# Mutating an antibody against a DksA C4-type domain-containing protein

The target is a DksA C4-type domain-containing protein from Methylophaga.

Target sequence: MKASQTARLKLRCPIALGREHNITIPDGWFNLVFEMCEQIEDIAQQINLKKRQRMFLPRIVFIEEHMGRISCDVINSNQDIADIIKKAQMDSVKRCMYCGDTANQFRQGRYLVTCCAKHRRGILG

Starting antibody Fv, with heavy chain (HC) and light chain (LC) each numbered sequentially: VH: QVQLVQSGAEVKKPGASVKVSCKAFGYTFTGSYIHWVRQAPGQGLEWVGWINPRDGEARYAQKFQGRVTMTRDTSISTAYMELSRLRSDDTAVYYCARPRGGRISIFGSWGQGTMVTVSS VL: DIQMTQSPSSVSASVGDRVTIACQASQYIDTSLNWYQQRPGKAPQLLIYKASNLHSGVPSRFSGSGSGTDFTLTINSLQPEDFATYYCQQGWKAPWTFGGGTKLEIK

Predicted complex (target, then binder):
């Protein structure tokens, strides 16, 4: 993920990404992650309208790739946030990790990867 | 097809309360937030608040805190907005709206509106 | 709260004309800008979301552009059904706020 993409994401999500976090995702998933984080931020802003203490607001701890899908951990989560994350995970197995085009999962050694036909050929040789 | 059908027009005196209903069709009621937005005659749109039908949690614009209550009845797929201690400047059409594709900041589907008139 | 300013407040035009409507946010909102059409006596309807995306069923003569603080709605080749009031709305920060509207009238 590029530094400009990280900056844009942090600007969009001042509550959800306002504390220490780690984001390590394939470039092709930036749009999926951005939309996931926007939705989490909207929920966090809803909770913040009651002016609760910041320690009780949803905060993203990490977003990473794991076995060809998005993995995301949120402190002070709830069912709506869990549903947002699950939808992003389900979408990520259909999007190329390298370019974001329509893709499928396949096995590479001990790992699962998600890539389009073009990038699959580039990986498998 | 998504449809939001609201209760009929109301005429109230200052100091009274009004409760507007919004019945949902064509989607899973508990899977989508419901916004309330109002429009005074000849004026623009103003966000009043929202409710999450899943758990009944509601949030209101600061201007309406203490005077508005949003509730729902999941058994009949209906959301409600109640505004108390009515003033003449509460005269408006009140709309319910549903997010587009789960994006709670985008008002995808709207009810037909409920005119609330507050007059002495 | 983020204030949204629309201009002009009204515009007169003829069928077949091209019209542009401007919307300005009081602070940076990236592309989190939506447009709505409200015909007389009717509820608003979503036209464009996230600055430039047409909502399903919206004719291609409608287009949106902009990012940051300055946004435009363009209607190419006006039709009789396009005479309505148009509102912008920011989806960046709650509470969600609307512009004051632009009334498009028959010349």

Every structure and binding outcome here is computed rather than measured.

## Design 1: HC N52Y

In the HC N52Y variant, predicted binding is weaker than in the starting antibody. HC N52, in CDR-H2, hydrogen bonds to target D80. Tyrosine loses that bond and lies against target R19, with the antibody docked differently, perhaps because the ring is too large for the original site. The starting antibody remains the template, the best design so far on which each new one is built.

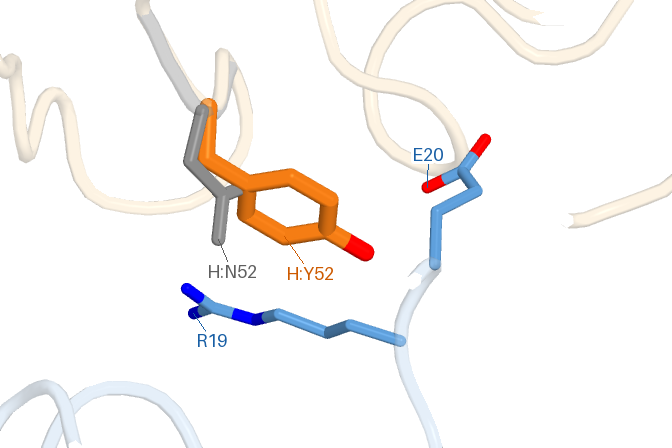
HC N52Y near target R19 and E20, with the old binder laid onto the new pose, the old side chain gray, the new one orange and target residues blue. Here and below, any dashes link polar atoms that lie close in one sampled model; the description keeps to bonds found in a majority of the models.

## Design 2: HC S32G + HC N52S + HC I104R

Under these mutations, predicted affinity falls. HC position 32 has no steady target contact either way, and HC S52 keeps the hydrogen bond to target D80. In CDR-H3, HC I104 rests on target D42, whereas arginine rests on target I43. Nearby contacts shift too: HC R103 trades target Q39 for E35, and HC R59 leaves target L49. A charge beside hydrophobic I43 may fit poorly, but no mutation is isolated here, and none is kept.

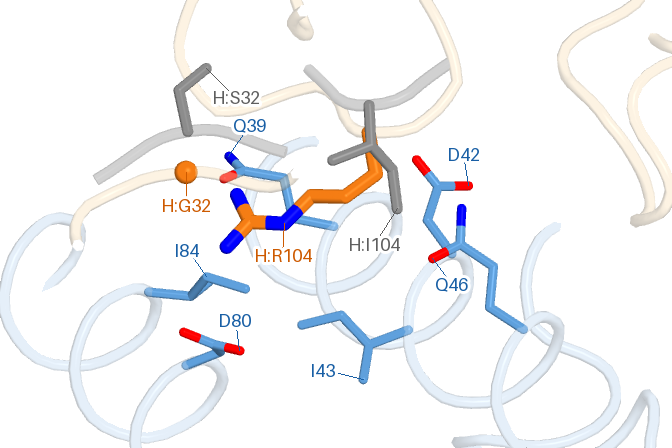
HC I104R and HC S32G with target Q39, D42, I43, Q46, D80 and I84.

## Design 3: HC I104F

Evaluated alone, HC I104F hurts predicted binding and is dropped. Phenylalanine sits against target D42 just as isoleucine does, so the contacts don't explain the loss. A rigid ring may fit this space less comfortably than a branched aliphatic chain.

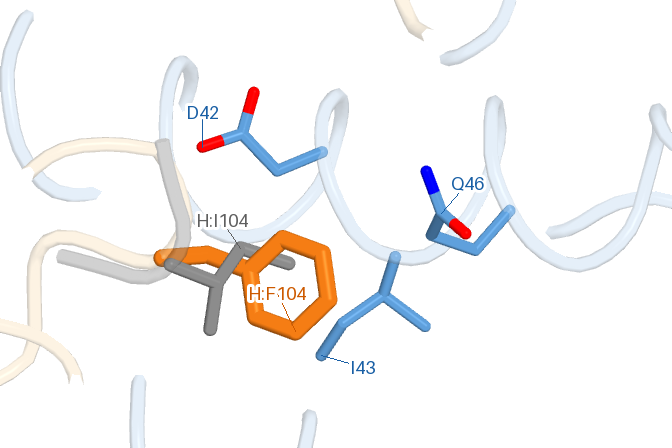
HC I104F beside target D42, I43 and Q46.

## Design 4: HC R59H

HC R59H is roughly neutral for predicted binding. The CDR-H2 arginine lies along target Q46, L49 and K50 and hydrogen bonds to the Q46 backbone, but it also puts a positive charge near that lysine. Histidine keeps only the contact with target K50. Lost contacts and relieved repulsion may cancel out. The template keeps its arginine.

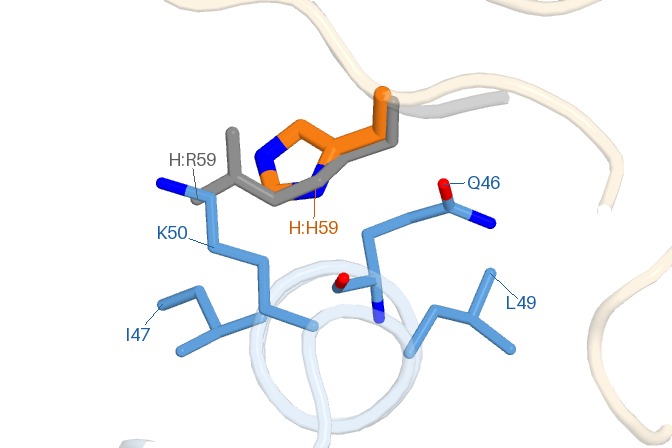
HC R59H with target Q46, I47, L49 and K50.

## Design 5: LC D30W

With LC D30W, the antibody is predicted to hold the target far less firmly. LC D30, in CDR-L1, forms a salt bridge with target R8, which a bulky, uncharged tryptophan cannot replace. That is a plausible cause, although the variant cannot be placed reliably enough to read its contacts. The aspartate stays.

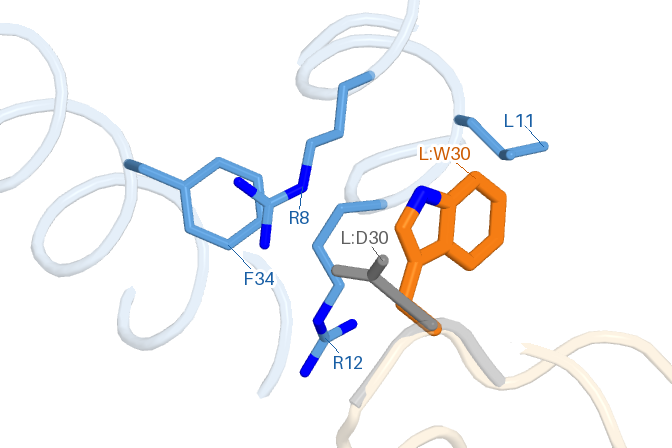
LC D30W laid onto the template's pose, near target R8, L11, R12 and F34.

## Design 6: HC G102E + HC R103K + LC W92Q

In this variant, modelled binding is far weaker than in the template, which is retained. Before mutation, HC G102 grazes target Q39, and HC R103 forms a salt bridge with target E38. LC W92 covers target L11 and R12 while its backbone hydrogen bonds to R12 and Q45. No dependable binding pose emerges afterward. Losing the broad indole ring could hurt, as could adding glutamate near an acidic patch, but the effects can't be separated.

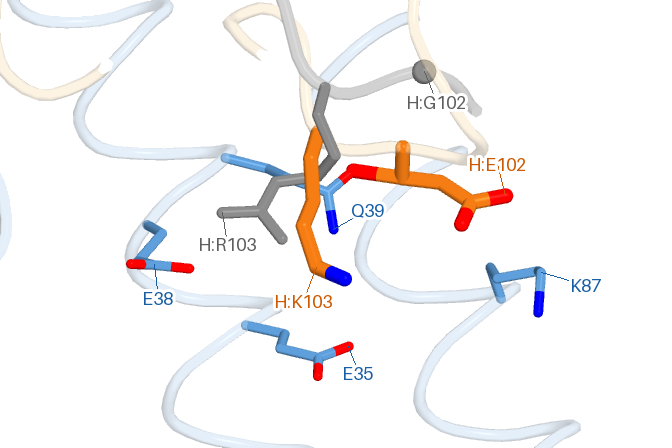
HC R103K and HC G102E with target E35, E38, Q39 and K87.

## Design 7: LC G91E

Under LC G91E, computed affinity hardly moves, and the template is unchanged. This CDR-L3 residue hydrogen bonds to target R12 through its backbone, so the bond survives the new side chain. Glutamate comes close to the like-charged target E38, while HC R103 gains a salt bridge to target D42 and approaches target R12. The added attraction and repulsion may offset each other.

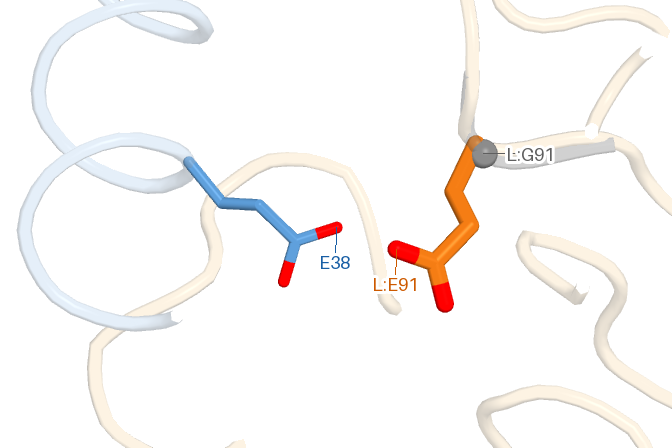
LC G91E beside target E38.

## Design 8: HC G102F

When modelled, HC G102F helps binding. Glycine only brushes target Q39, but phenylalanine reaches from CDR-H3 to target Q39, D83, I84 and K87. The ring probably fills unused space against the isoleucine and the nonpolar stems of its neighbors. HC R103 also gains a salt bridge to target D42, though the same bridge brings no net benefit in design 7. This design becomes the template.

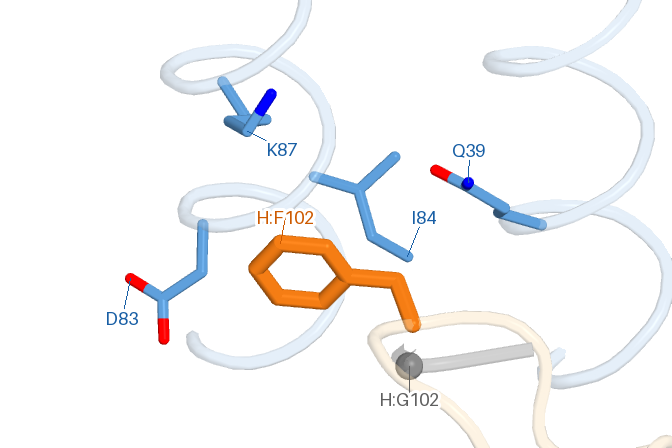
HC G102F among target Q39, D83, I84 and K87.

## Design 9: HC I104P + HC S105K + LC W92F

This combination is strongly unfavorable for predicted binding and is discarded. In the current template, HC I104 contacts target D42, I43 and Q46, HC S105 hydrogen bonds to target D42, and LC W92 covers target L11 and R12. The variant's placement is too uncertain to assign contacts. Proline may distort the loop, lysine may be too long to replace serine's bond, and phenylalanine offers less surface than tryptophan.

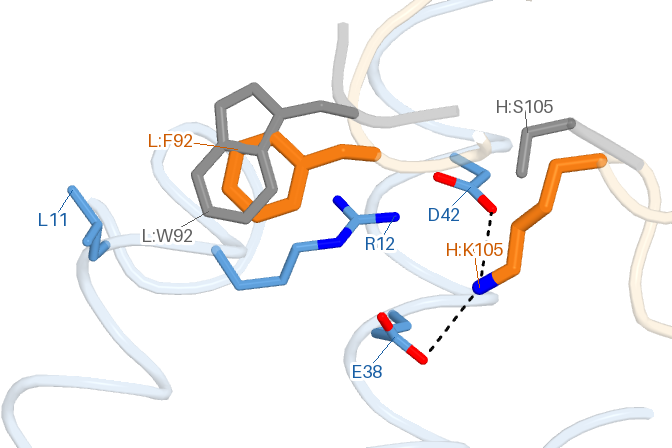
LC W92F and HC S105K with target L11, R12, E38 and D42.

## Design 10: HC Y33H

With HC Y33H, the antibody is expected to hold the target about as firmly as before. The CDR-H1 tyrosine touches target Q46 and hydrogen bonds to target D80, while the shorter histidine only skims target I43 and D80. HC R59 also slips off target L49. The tyrosine's bond may be dispensable because HC N52 and HC R54 also engage target D80. The template keeps tyrosine.

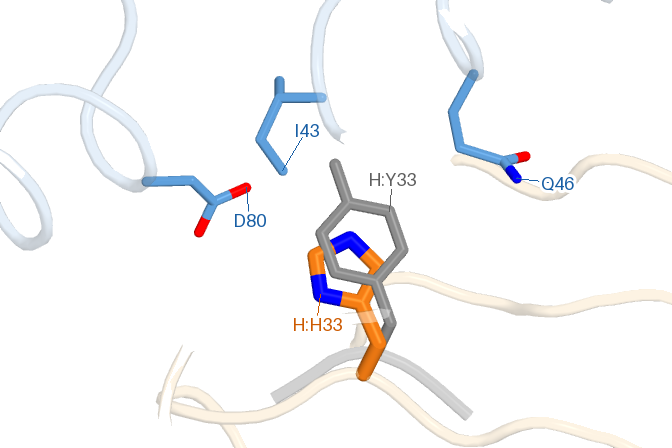
HC Y33H near target I43, Q46 and D80.

## Design 11: HC F102K

In the HC F102K variant, the predicted bond with the target is weaker than in the template. Lysine still touches target Q39 and I84 but loses the ring's contacts with D83 and K87, and it forms no salt bridge with D83. A slim, charged chain likely covers this patch less well, so phenylalanine stays.

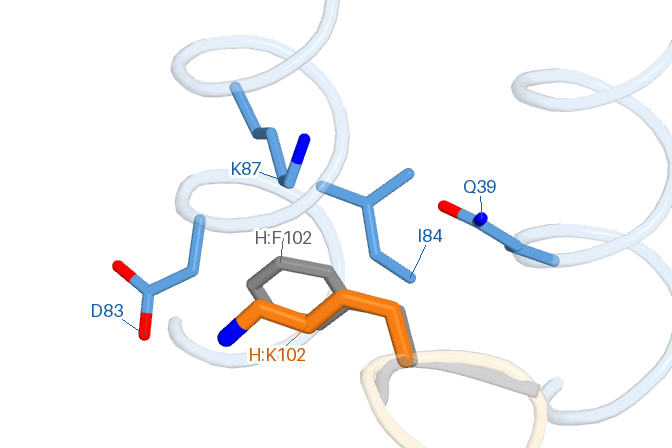
HC F102K with target Q39, D83, I84 and K87.

## Design 12: HC D55S + HC F102G + HC R103Y

Under these mutations, predicted affinity stays about level, and the template stands. HC position 55 has no stable target contact in either form. Returning HC 102 to glycine gives up the ring's packing. HC Y103 replaces arginine's salt bridges to target E38 and D42 with a hydrogen bond to E38 and packing along E35, E38 and Q39. It also removes a positive charge near target R12. Tyrosine may make up for the missing phenylalanine, but it isn't tested alone.

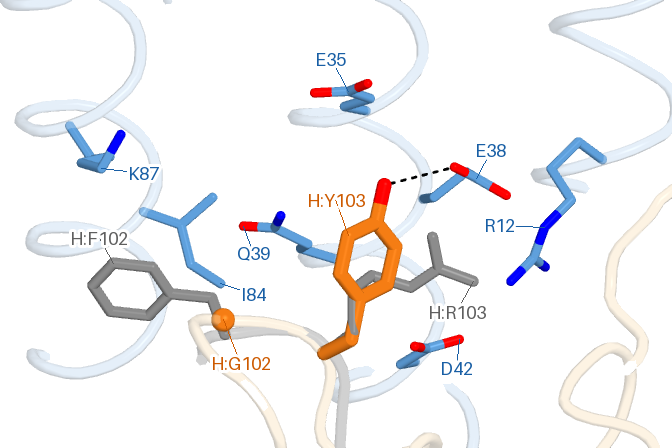
HC R103Y and HC F102G with target R12, E35, E38, Q39, D42, I84 and K87.

## Design 13: HC I104W + LC T31N + LC W92Y

Evaluated together, these mutations badly hurt predicted binding and are dropped. HC W104 touches the same target residues as isoleucine, and LC position 31 still just grazes target R8. LC Y92 keeps its backbone bonds but swaps packing against target L11 for a hydrogen bond to that residue's backbone. Elsewhere, HC S105 loses its bond to target D42, LC K50 loses a salt bridge to target E35, and LC D30 nears the like-charged target E38. Crowding at HC 104 and reduced coverage at LC 92 are both plausible causes.

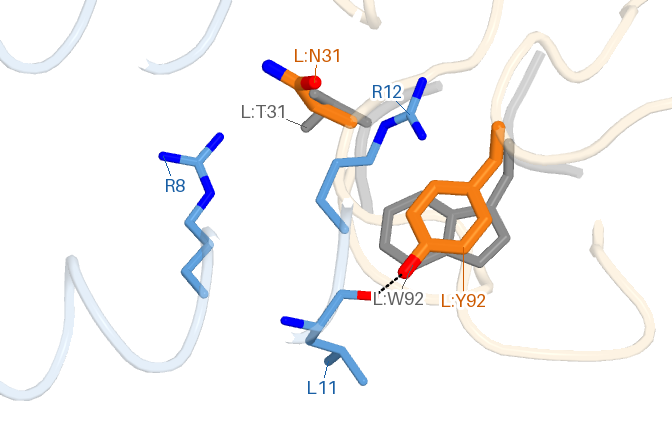
LC W92Y and LC T31N near target R8, L11 and R12.

## Design 14: HC F102R + LC D30I + LC W96K

This set is highly unfavorable for computed binding and is not kept. It removes the HC F102 ring from the patch around target I84, the LC D30 charge from target R8, and the LC W96 ring from target D42. No trustworthy pose shows what replaces them. Designs 5 and 11 make the first two mutations suspects, while the role of LC W96K is unresolved.

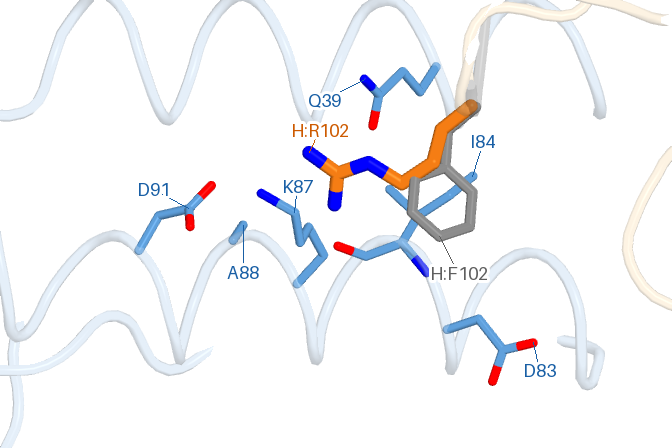
HC F102R laid onto the template's pose, near target Q39, D83, I84 and K87.

## Design 15: HC F29D

With HC F29D, the antibody is predicted to hold the target more firmly. Neither residue at this CDR-H1 position makes steady contact with the target, so direct contacts don't explain the gain. HC R59 no longer sits charge to charge with target K50, which might reflect a small rearrangement of the loops. HC F29D joins HC G102F in the template.

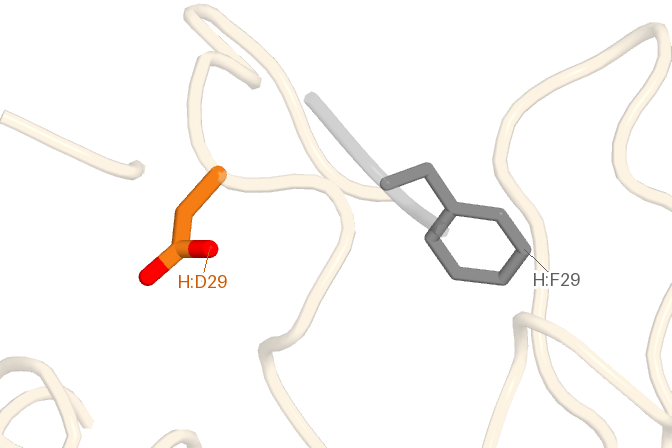
HC F29D, with the old binder laid onto the new pose and no target residue close enough to draw.

## Design 16: HC G31F + HC A58T + HC I104L

In this variant, predicted binding is stronger than in the template. HC G31 scarcely reaches target D80, whereas phenylalanine settles against target I43, D80 and I84. HC L104 gives up contact with target I43 and Q46 but stays on D42, and both it and HC S105 gain backbone hydrogen bonds to that aspartate. HC position 58 has no steady contact either way, although neighboring HC E57 regains a salt bridge with target K50. The new packing and polar bonds could both contribute, and all three mutations are carried forward.

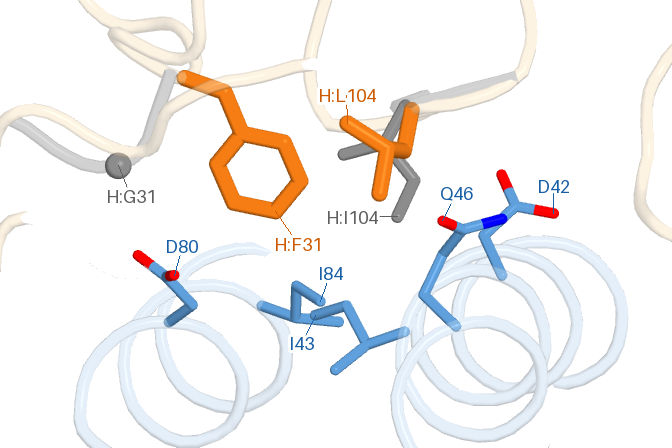
HC I104L and HC G31F with target D42, I43, Q46, D80 and I84.

## The final design: HC F29D + HC G31F + HC A58T + HC G102F + HC I104L

Design 16 is the best overall, with a confidently modelled interface and far better predicted binding than the start.

Final sequence: VH: QVQLVQSGAEVKKPGASVKVSCKAFGYTDTFSYIHWVRQAPGQGLEWVGWINPRDGETRYAQKFQGRVTMTRDTSISTAYMELSRLRSDDTAVYYCARPRGFRLSIFGSWGQGTMVTVSS VL: DIQMTQSPSSVSASVGDRVTIACQASQYIDTSLNWYQQRPGKAPQLLIYKASNLHSGVPSRFSGSGSGTDFTLTINSLQPEDFATYYCQQGWKAPWTFGGGTKLEIK

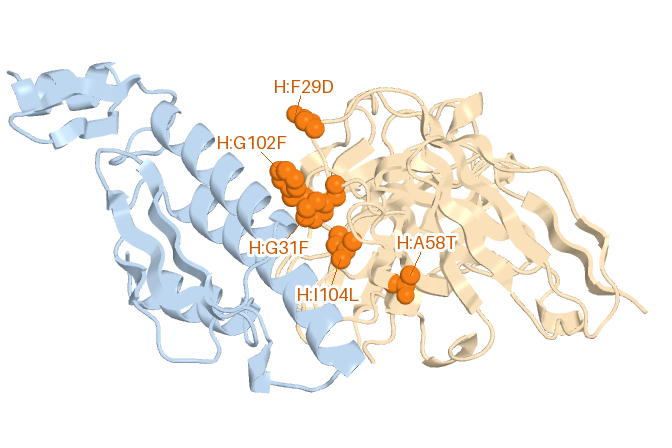
The whole final complex, with the target pale blue, the binder pale orange and side chains that differ from the start as orange spheres.

## What this target wants

The predictions favor nonpolar packing around target I43 and I84, supplied by phenylalanines at HC 102 and HC 31, though only the first is tested alone. Beside target D42, they favor a medium aliphatic residue at HC 104, with HC S105 providing hydrogen bonds. Aspartate at HC 29 appears to help indirectly.

The favored designs also match the target's charges. HC N52 and HC R54 engage target D80, HC R103 and LC K50 meet target E38, LC D30 pairs with target R8, and HC E57 pairs with target K50. LC W92 provides a broad ring over target L11 and R12. Histidine at HC 33 or HC 59 and glutamate at LC 91 are tolerated.

The predictions argue against aromatic rings at HC 52 or HC 104, positive charge at HC 102, and hydrophobic replacements for LC D30. Replacing LC W92 also looks risky, although that evidence comes entirely from combined mutations.